# Minibinder mutations against a Noctuidae AMP-dependent synthetase/ligase domain-containing protein

The target was an AMP-dependent synthetase/ligase domain-containing protein from Noctuidae.

Target sequence: MEVRDRPLGHLFFEHMLNRPNAICQIDAATGKSETNASVLSRSIRLARCLRQFGAKPGDVLALNGKNHLDLHIPYYAALLNGMPIVGVDPMLKFEEIKKLFKLTTPKIAFCQCEHFTEAVAELGLDTRIVTFTDGKYSMENFIREFDEKDRKEFR

Starting binder: SSDDDEDVRELAEIIVEYLRRMMDRIDSDSIVRFLREYAYVRSVSENGNLLIILAIYKNNLIQIMVAYGGGNAILFLTPIPVSEEELRRIMRR

Predicted complex (target, then binder):
């Protein structure tokens, strides 16, 4: 089947390029939407930052958070980089989160706030924590850090 | 083209209306059962709070992703480009 002969991520991004103004995502509560062009641009930029951070194909990206329009950007970035994705149910209890992280050993985790840092520390993991909320560990600061590093390294 | 984009938007509106009605009681089985009333569901997978459905709606092969929980849901729709011949082959089953 043609879909199986090509990576699904490649087919999705090909569509986003061909239909830049079409709807990509909708927040059910607010009705706010985002186009393919916007999602693709943000996803490519994050994918680049992940590679500069040191993520390799096969490294696990954990994804957790309340639902908003930023939530799936790491999902598409992981597809671009060949990173397996682990969705972490926001209702999981701390012990369940620890078991999942022990099993999957994520390279990086995108989450609503930094509440997973204790689990990472208890398990002795090197998992990078990135938050969707503002602050020290925010996705915005992660992107800023590795965008600047990338530019410096290519002088 | 513009007709395909309208069909995808139409499906999005159908799903969003369902999600709004059921937001505090959403589960994956209920979403899939609802979607089967409007579309041919080819596959379903779940990864934590991410429900991923591959479905055909009005001759469009679409990846439908629903992130749900915490009193909200985010709907993604990503059409997959396939030929009409490929689509007919898939639908013959």
């Amino acid at each position: 089947m043609e879909v199986r002969d090509r990576p699904l991520g490649h087919l999705f991004f090909e569509h986003m390029l061909n239909r830049p103004n079409a709807i990509c995502q909708i927040d059910a509560a607010t009705g706010k939407s985002e186009t393919n062009a916007s999602v693709l641009s943000r996803s490519i930029r994050l994918a680049r930052c992940l590679r500069q951070f040191g993520a390799k194909p096969g490294d696990v990206l954990a994804l957790n958070g309340k639902n908003h329009l930023d939530l799936h950007i790491p999902y598409y970035a992981a597809l671009l980089n060949g990173m397996p994705i682990v969705g972490v149910d926001p209702m999981l209890k701390f012990e369940e989160i620890k078991k999942l992280f022990k099993l999957t050993t994520p390279k990086i985790a995108f989450c609503q706030c930094e509440h997973f840092t204790e689990a990472v520390a208890e398990l002795g993991l090197d998992t990078r924590i990135v938050t969707f909320t503002d602050g020290k560990y925010s996705m915005e600061n992660f992107i800023r850090e590795f965008d600047e590093k990338d530019r410096k390294e290519f002088r | 083209s513009s007709d395909d984009d309208e069909d995808v938007r139409e499906l999005a509106e159908i799903i969003v209306e369902y999600l709004r009605r059921m937001m505090d009681r959403i589960d994956s089985d209920s979403i899939v059962r609802f979607l089967r009333e409007y579309a041919y569901v080819r596959s379903v997978s779940e990864n934590g709070n991410l429900l991923i459905i591959l479905a055909i709606y009005k001759n469009n092969l679409i990846q439908i992703m629903v992130a749900y929980g915490g009193g909200n849901a985010i709907l993604f729709l990503t059409p997959i480009p396939v030929s009409e011949e490929e689509l007919r082959r898939i639908m013959r089953r």

All structures and binding effects here were computed rather than measured, and they may be mistaken.

## The binder's sheet and target H72 and Y75

Step 1 combined N47L, A67L and Y68T. Binder N47 had hydrogen-bonded to the backbone of target I85 and G87, while A67 and Y68 only brushed target N67 and its surroundings. The variant scored below the starting design, which remained the parent. It could not be placed reliably on the target. Leucine's side chain cannot form hydrogen bonds, but any of the mutations could have been responsible.

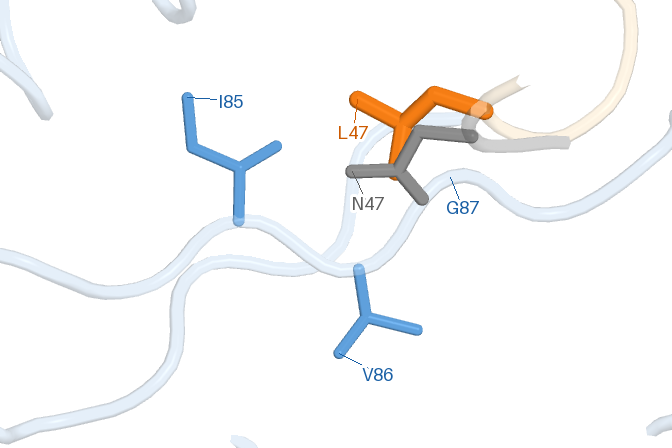
N47L with target I85, V86 and G87; in close-ups the old side chain is gray, the new one orange and target residues blue. Only one of the repeated predictions is pictured each time, with dashes for its possible hydrogen bonds; the text counts only contacts that most of the models share.

Step 2 tried L50Q, A67H and I74E. Binder L50 had rested against target H72 and Y75, A67 had grazed H72, and I74 had lain across target D27, N67, H68 and H72. Predicted affinity was lower. No dependable binding mode emerged, perhaps because two hydrophobic contact residues became polar, one bringing a negative charge toward target D27.

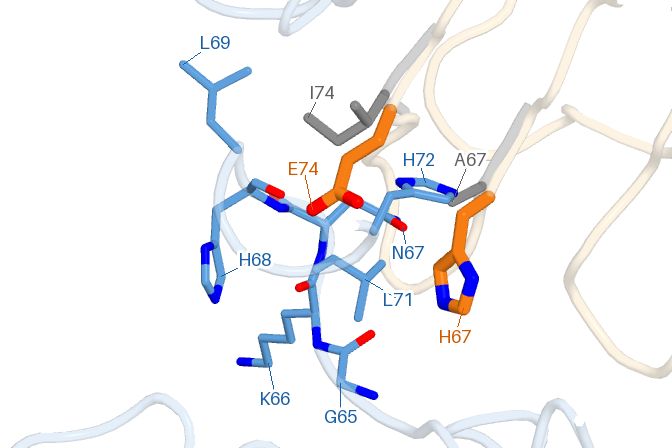
I74E and A67H, laid onto the parent's pose, with target G65 to L69, L71 and H72.

In step 3 the mutations were R42N, I52T and L75K. Binder R42 had no stable partner, I52 leaned on target Y75, and L75 paired its backbone with target I26. The set was predicted to be tolerated, and the parent was kept. The binder shifted, leaving T52 and K75 in marginal contact, while its N49 reached target D89 and its L50 reached G87. These gains may have offset the losses.

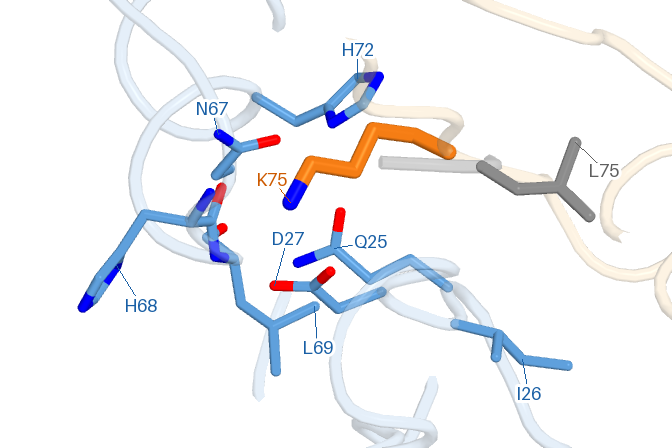
L75K with target Q25, I26, D27 and N67.

## The fourth strand and target F12

Step 4 made the single mutation T78I in the binder's fourth strand. The threonine had touched target F12 and hydrogen-bonded to target Y76. This was a predicted gain, and the variant became the parent. Isoleucine gave up the hydrogen bond and settled against L11, F12 and H15 on a target helix. Covering this largely nonpolar patch was apparently worth more than the polar contact, even though binder N47 also lost its bonds to the target backbone.

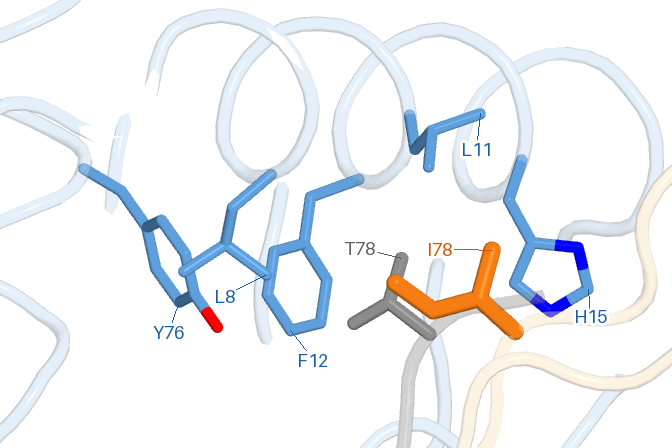
T78I with target L8, L11, F12, H15 and Y76.

Step 5 brought L19V, Y68R and I78L. Binder L19 had touched target A28, Y68 had grazed N67, and I78 had covered the helical patch. The variant scored about level with the parent and was not carried forward. In a shifted pose, V19 still met target A28, R68 brushed P90, and L78 lay against F12 and M16. Leucine seemed a workable alternative at position 78 in this combination.

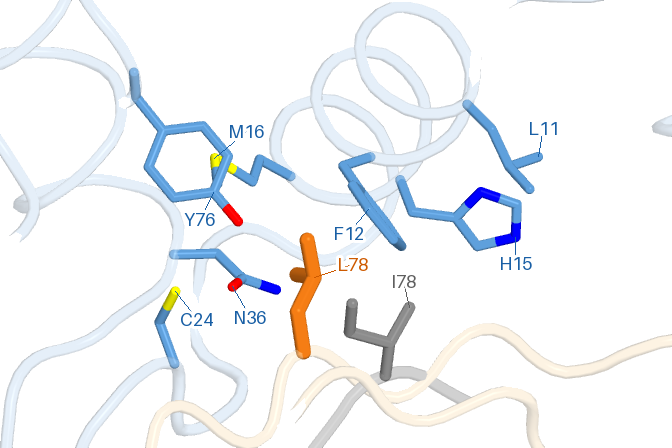
I78L with target L11, F12, H15 and M16.

Step 6 introduced M23F, I74G and L77P. Binder M23 had contacted target A29, I74 had spanned target I26, D27, N67 and H68, and L77 had lightly touched target H15, I23 and C24. A large predicted loss followed. The modelled complex was too uncertain to assign contacts. Glycine removes a side chain and proline removes a backbone NH, and both tend to destabilize strands, so the fourth strand plausibly suffered.

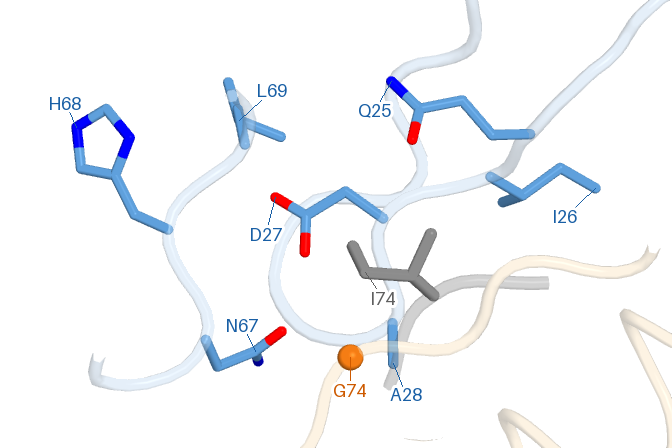
I74G with target I26, D27, N67 and H68.

Step 7 tested Q63S alone, in the binder's third strand, where the glutamine had only skimmed target L8 and L11. It scored far below the parent. No reliable placement was found, and such faint contacts did not explain so large an effect. The longer side chain may have supported the binder's own structure.

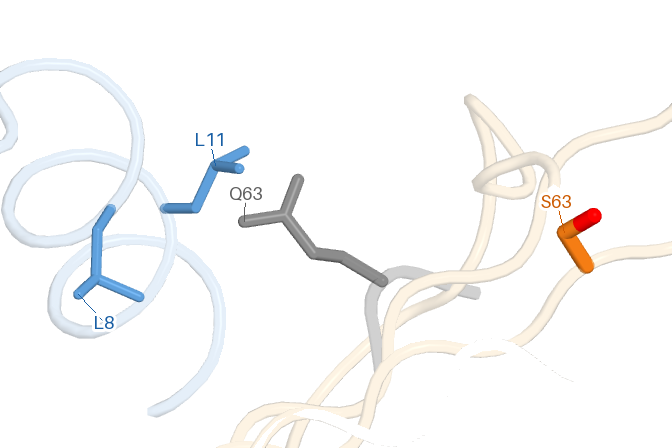
Q63S, laid onto the parent's pose, with target L8 and L11.

## The first helix, the loop at 49 and the adjoining strands

Step 8 combined A12K, N49Q and L77I. Binder A12 had grazed target I26, N49 had lacked a consistent partner, and L77 had sat loosely by target C24. Predicted affinity was much higher, and all three mutations passed into the new parent. The binder shifted: K12 hydrogen-bonded to the backbone of target I23, Q49 bonded to that of target G65 and touched P90, and I77 paired backbones with target C24. Binder D3 and D4 also engaged target N21 and A22. Longer reach at 12 and 49 and isoleucine's preference for strands could all have helped, but their shares could not be separated.

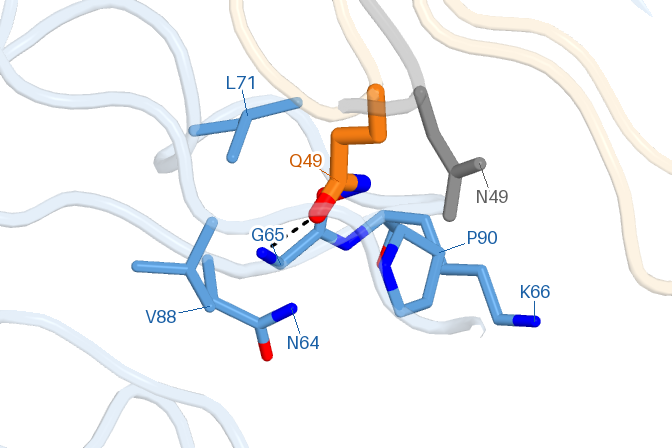
N49Q, with the old binder laid onto the new pose, beside target N64, G65 and P90.

Step 9 placed three aromatic residues through Q49F, L50F and M65Y. Binder Q49 had engaged target G65 and P90, while L50 and M65 both lay on target H72 and Y75. Predicted affinity hardly changed, so the parent stayed. With the binder repositioned, F49 met target Y75, I85 and G87, and both F50 and Y65 reached target L8 and F12. The new nonpolar contacts may have only balanced the hydrogen bonds lost at binder positions 3 and 49.

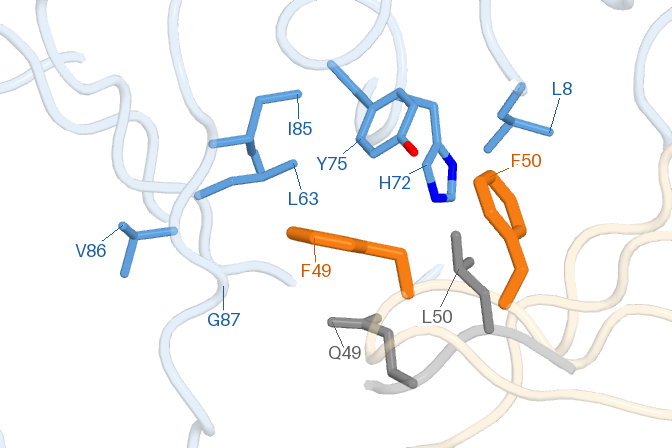
Q49F and L50F, with the old binder laid onto the new pose, beside target L8, H72, Y75, I85 and G87.

Step 10 consisted of D3V, Q63M and A67I. Binder D3 had hydrogen-bonded to target N21, Q63 now rested on target F12, and A67 just reached target L71. The set was predicted to be severely damaging. It yielded no trustworthy pose, so lost bonds at 3, the missing amide at 63 and crowding at 67 all remained possible causes.

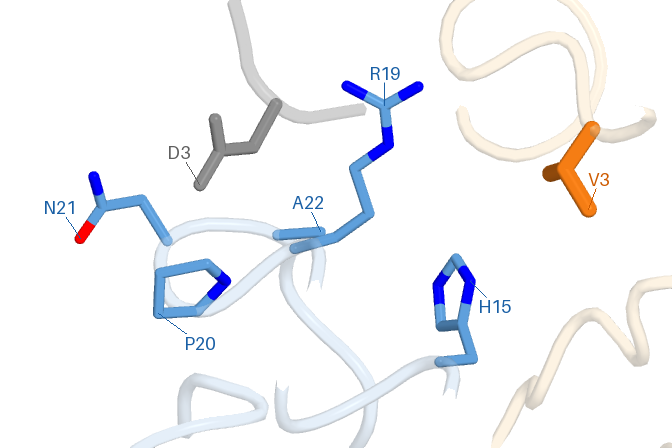
D3V, laid onto the parent's pose, with target R19, N21 and A22.

Step 11 made D4S, F76M and I78L. Binder D4 had touched target A22, F76 had sat among target M16, C24, Q25, H72 and Y76, and I78 had covered target F12, H15 and M16. The variant scored below the parent. M76 kept most of the ring's partners and L78 stayed on target F12 and M16, but S4 disengaged and binder D3 lost a hydrogen bond to target N21. Since I78L had been tolerated in step 5, the loosened helix end or the methionine seemed the likelier cause.

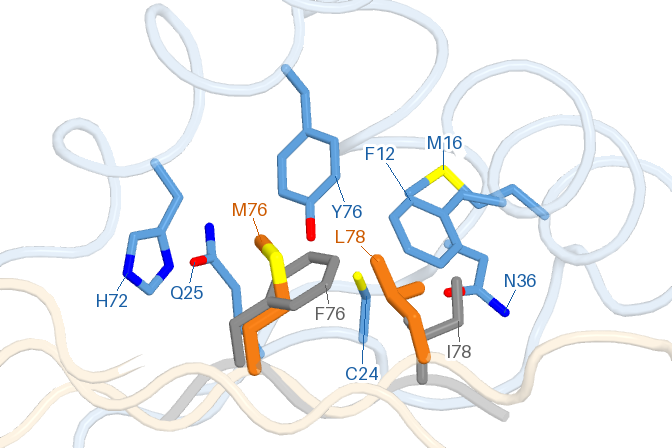
F76M and I78L with target F12, M16, C24, Q25, H72 and Y76.

In step 12 came R20N, I52A and L61I. Binder R20 had bonded to the backbone of target A28, I52 had pressed on target Y75, and L61 had skimmed target V3. The result was a predicted loss. The pose moved, and although N20 bonded to the backbone of target A28 and A29, neither A52 nor I61 held a lasting contact. Losing the contact between position 52 and target Y75 may have contributed, since the tolerated threonine of step 3 had kept a trace of it.

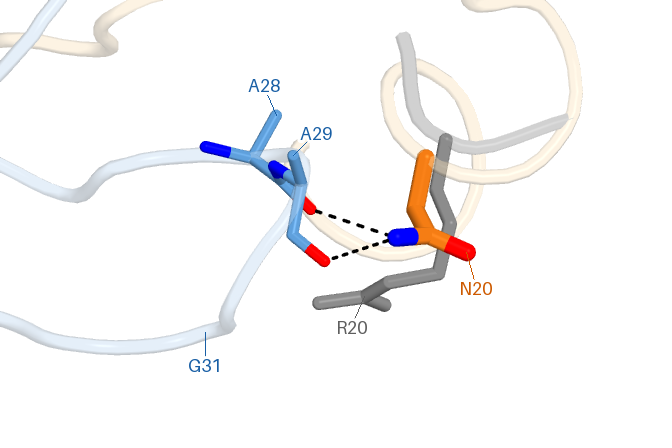
R20N with target A28, A29 and G31.

## Around target N67 and H72

Step 13 changed one residue, A67S, where the alanine had made only glancing contact with target L71. It was predicted to be advantageous and entered the parent. The serine touched target H72 and hydrogen-bonded to it, while binder Q49 and N72 gained bonds to target N67. A small hydroxyl probably suited a tight space beside the histidine. Leucine, histidine and isoleucine at 67 had each accompanied predicted losses, though never alone.

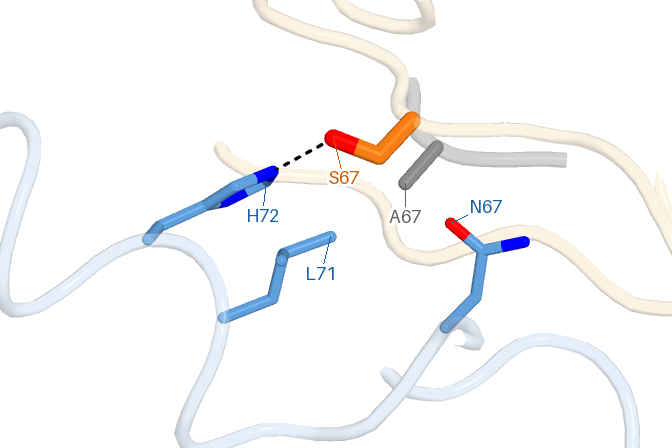
A67S with target N67, L71 and H72.

Step 14 tried V16E, Q49L and A73Q. Binder V16 had rested on target I26, Q49 had bonded to target G65 and N67, and A73 had paired backbones with target A28. Predicted affinity was far lower. The binder's position became uncertain, leaving no contacts to compare. A charge against nonpolar target I26, added bulk in the paired strand or the loss of the loop's hydrogen bonds could have been to blame.

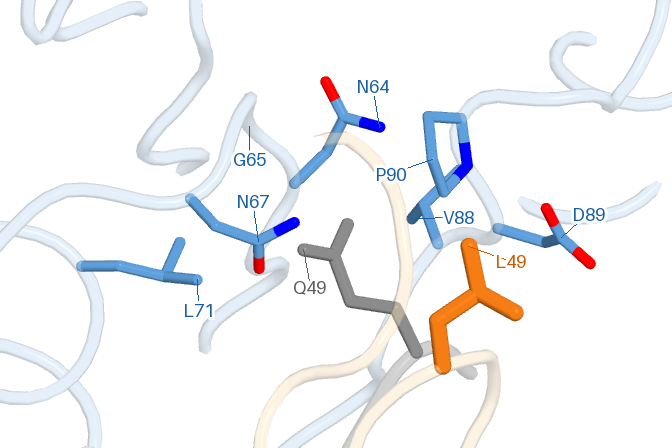
Q49L, laid onto the parent's pose, with target G65, N67, L71 and P90.

Step 15 combined N72A, F76W and I78Y, all in the fourth strand. Binder N72 had hydrogen-bonded to target D27, A29 and N67, F76 had contacted target M16, C24 and Y76, and I78 had covered target F12, H15 and M16. The variant scored far below the parent. W76 bonded to target Q25 and Y78 to target Y76, but A72 merely brushed target N67, and binder N47 and Q49 lost bonds to the target backbone. Removing the asparagine's network probably mattered, and the larger rings may also have disturbed the fit.

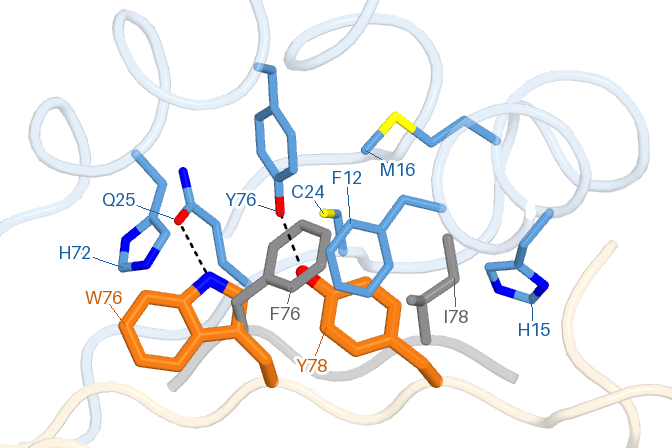
F76W and I78Y with target F12, M16, Q25, H72 and Y76.

Step 16 made K12A, Q49L and F76S. Binder K12 had bonded to the backbone of target I23 and touched I26, Q49 had bonded to target G65 and N67, and F76 had lain against target M16, C24 and Y76. Together they gave a predicted gain, and the variant became the parent. A12 only grazed target I26, but L49 nestled among target L63, N64, L71 and G87, and S76 hydrogen-bonded to target Q25, H72 and Y76. Leucine may have found a partly hydrophobic niche while serine satisfied polar groups that a phenyl ring could not, though neither was tested alone. The result also suggested that Q49L by itself had not caused the loss in step 14.

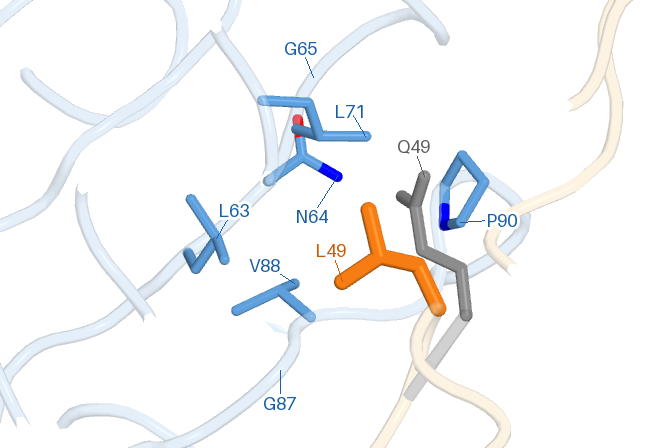
Q49L with target L63, N64, L71 and G87.

Step 17 introduced Y68T, G69E and L75T. Binder Y68 and G69 had both bonded to target N67 through their backbones, and L75 had paired with target I26. The combination was predicted to be strongly damaging. T75 kept the pairing, but the pose shifted and both bonds to N67 disappeared, with E69 lying against target K66 instead. Glycine may have allowed a turn shape that glutamate could not easily adopt.

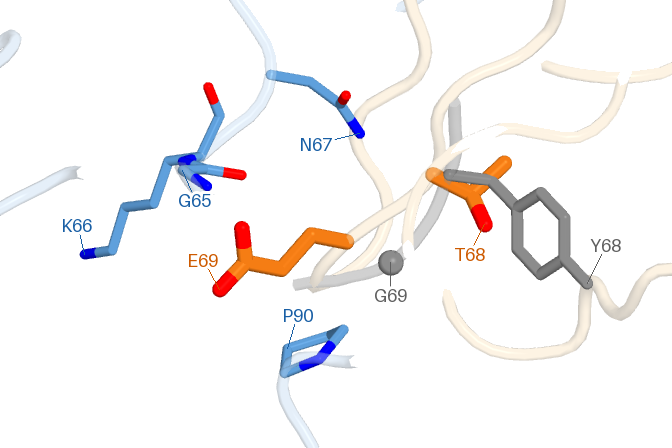
G69E and Y68T with target G65, K66, N67 and P90.

## The whole interface

The best design came from step 16 and scored far above the start, with a confidently predicted interface. It carried N49L, A67S, F76S, L77I and T78I, while position 12 had returned to alanine.

Final binder: SSDDDEDVRELAEIIVEYLRRMMDRIDSDSIVRFLREYAYVRSVSENGLLLIILAIYKNNLIQIMVSYGGGNAILSIIPIPVSEEELRRIMRR

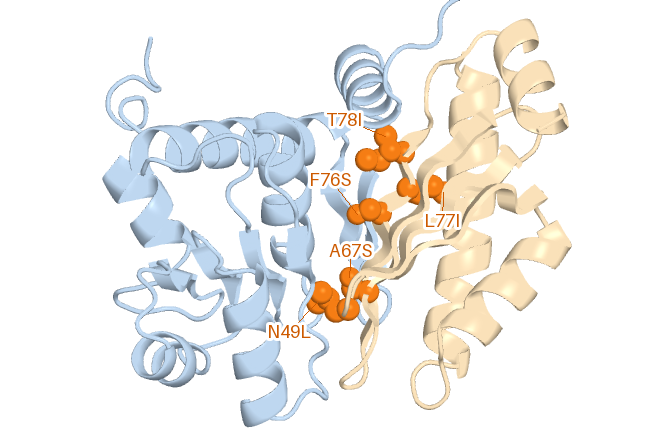
The final complex, with the target pale blue, the binder pale orange and side chains that differ from the start as orange spheres.

The predictions favored a binder whose fourth strand paired with the target backbone, joining binder A73, L75 and I77 to target A28, I26 and C24. Around that pairing they favored nonpolar side chains: I78 on target F12 and M16, I74 between target D27 and H68, V16 on target I26, L49 near target L63 and L71, and L50, I52 and M65 around target Y75.

Beside target H72 they favored small hydrogen-bonding residues, with serine at binder positions 67 and 76. Binder N72 linked target D27, A29 and N67, and Q63 was best left in place despite its modest contacts. Only T78I, A67S and Q63S were tested singly, so the other preferences were less certain.

The predictions argued against glycine or proline in the paired strand, acidic residues at binder positions 16 and 74, bulky residues at 67, and replacing Q63, G69 or N72. Larger aromatic residues made new contacts but brought no predicted gain in the combinations tried.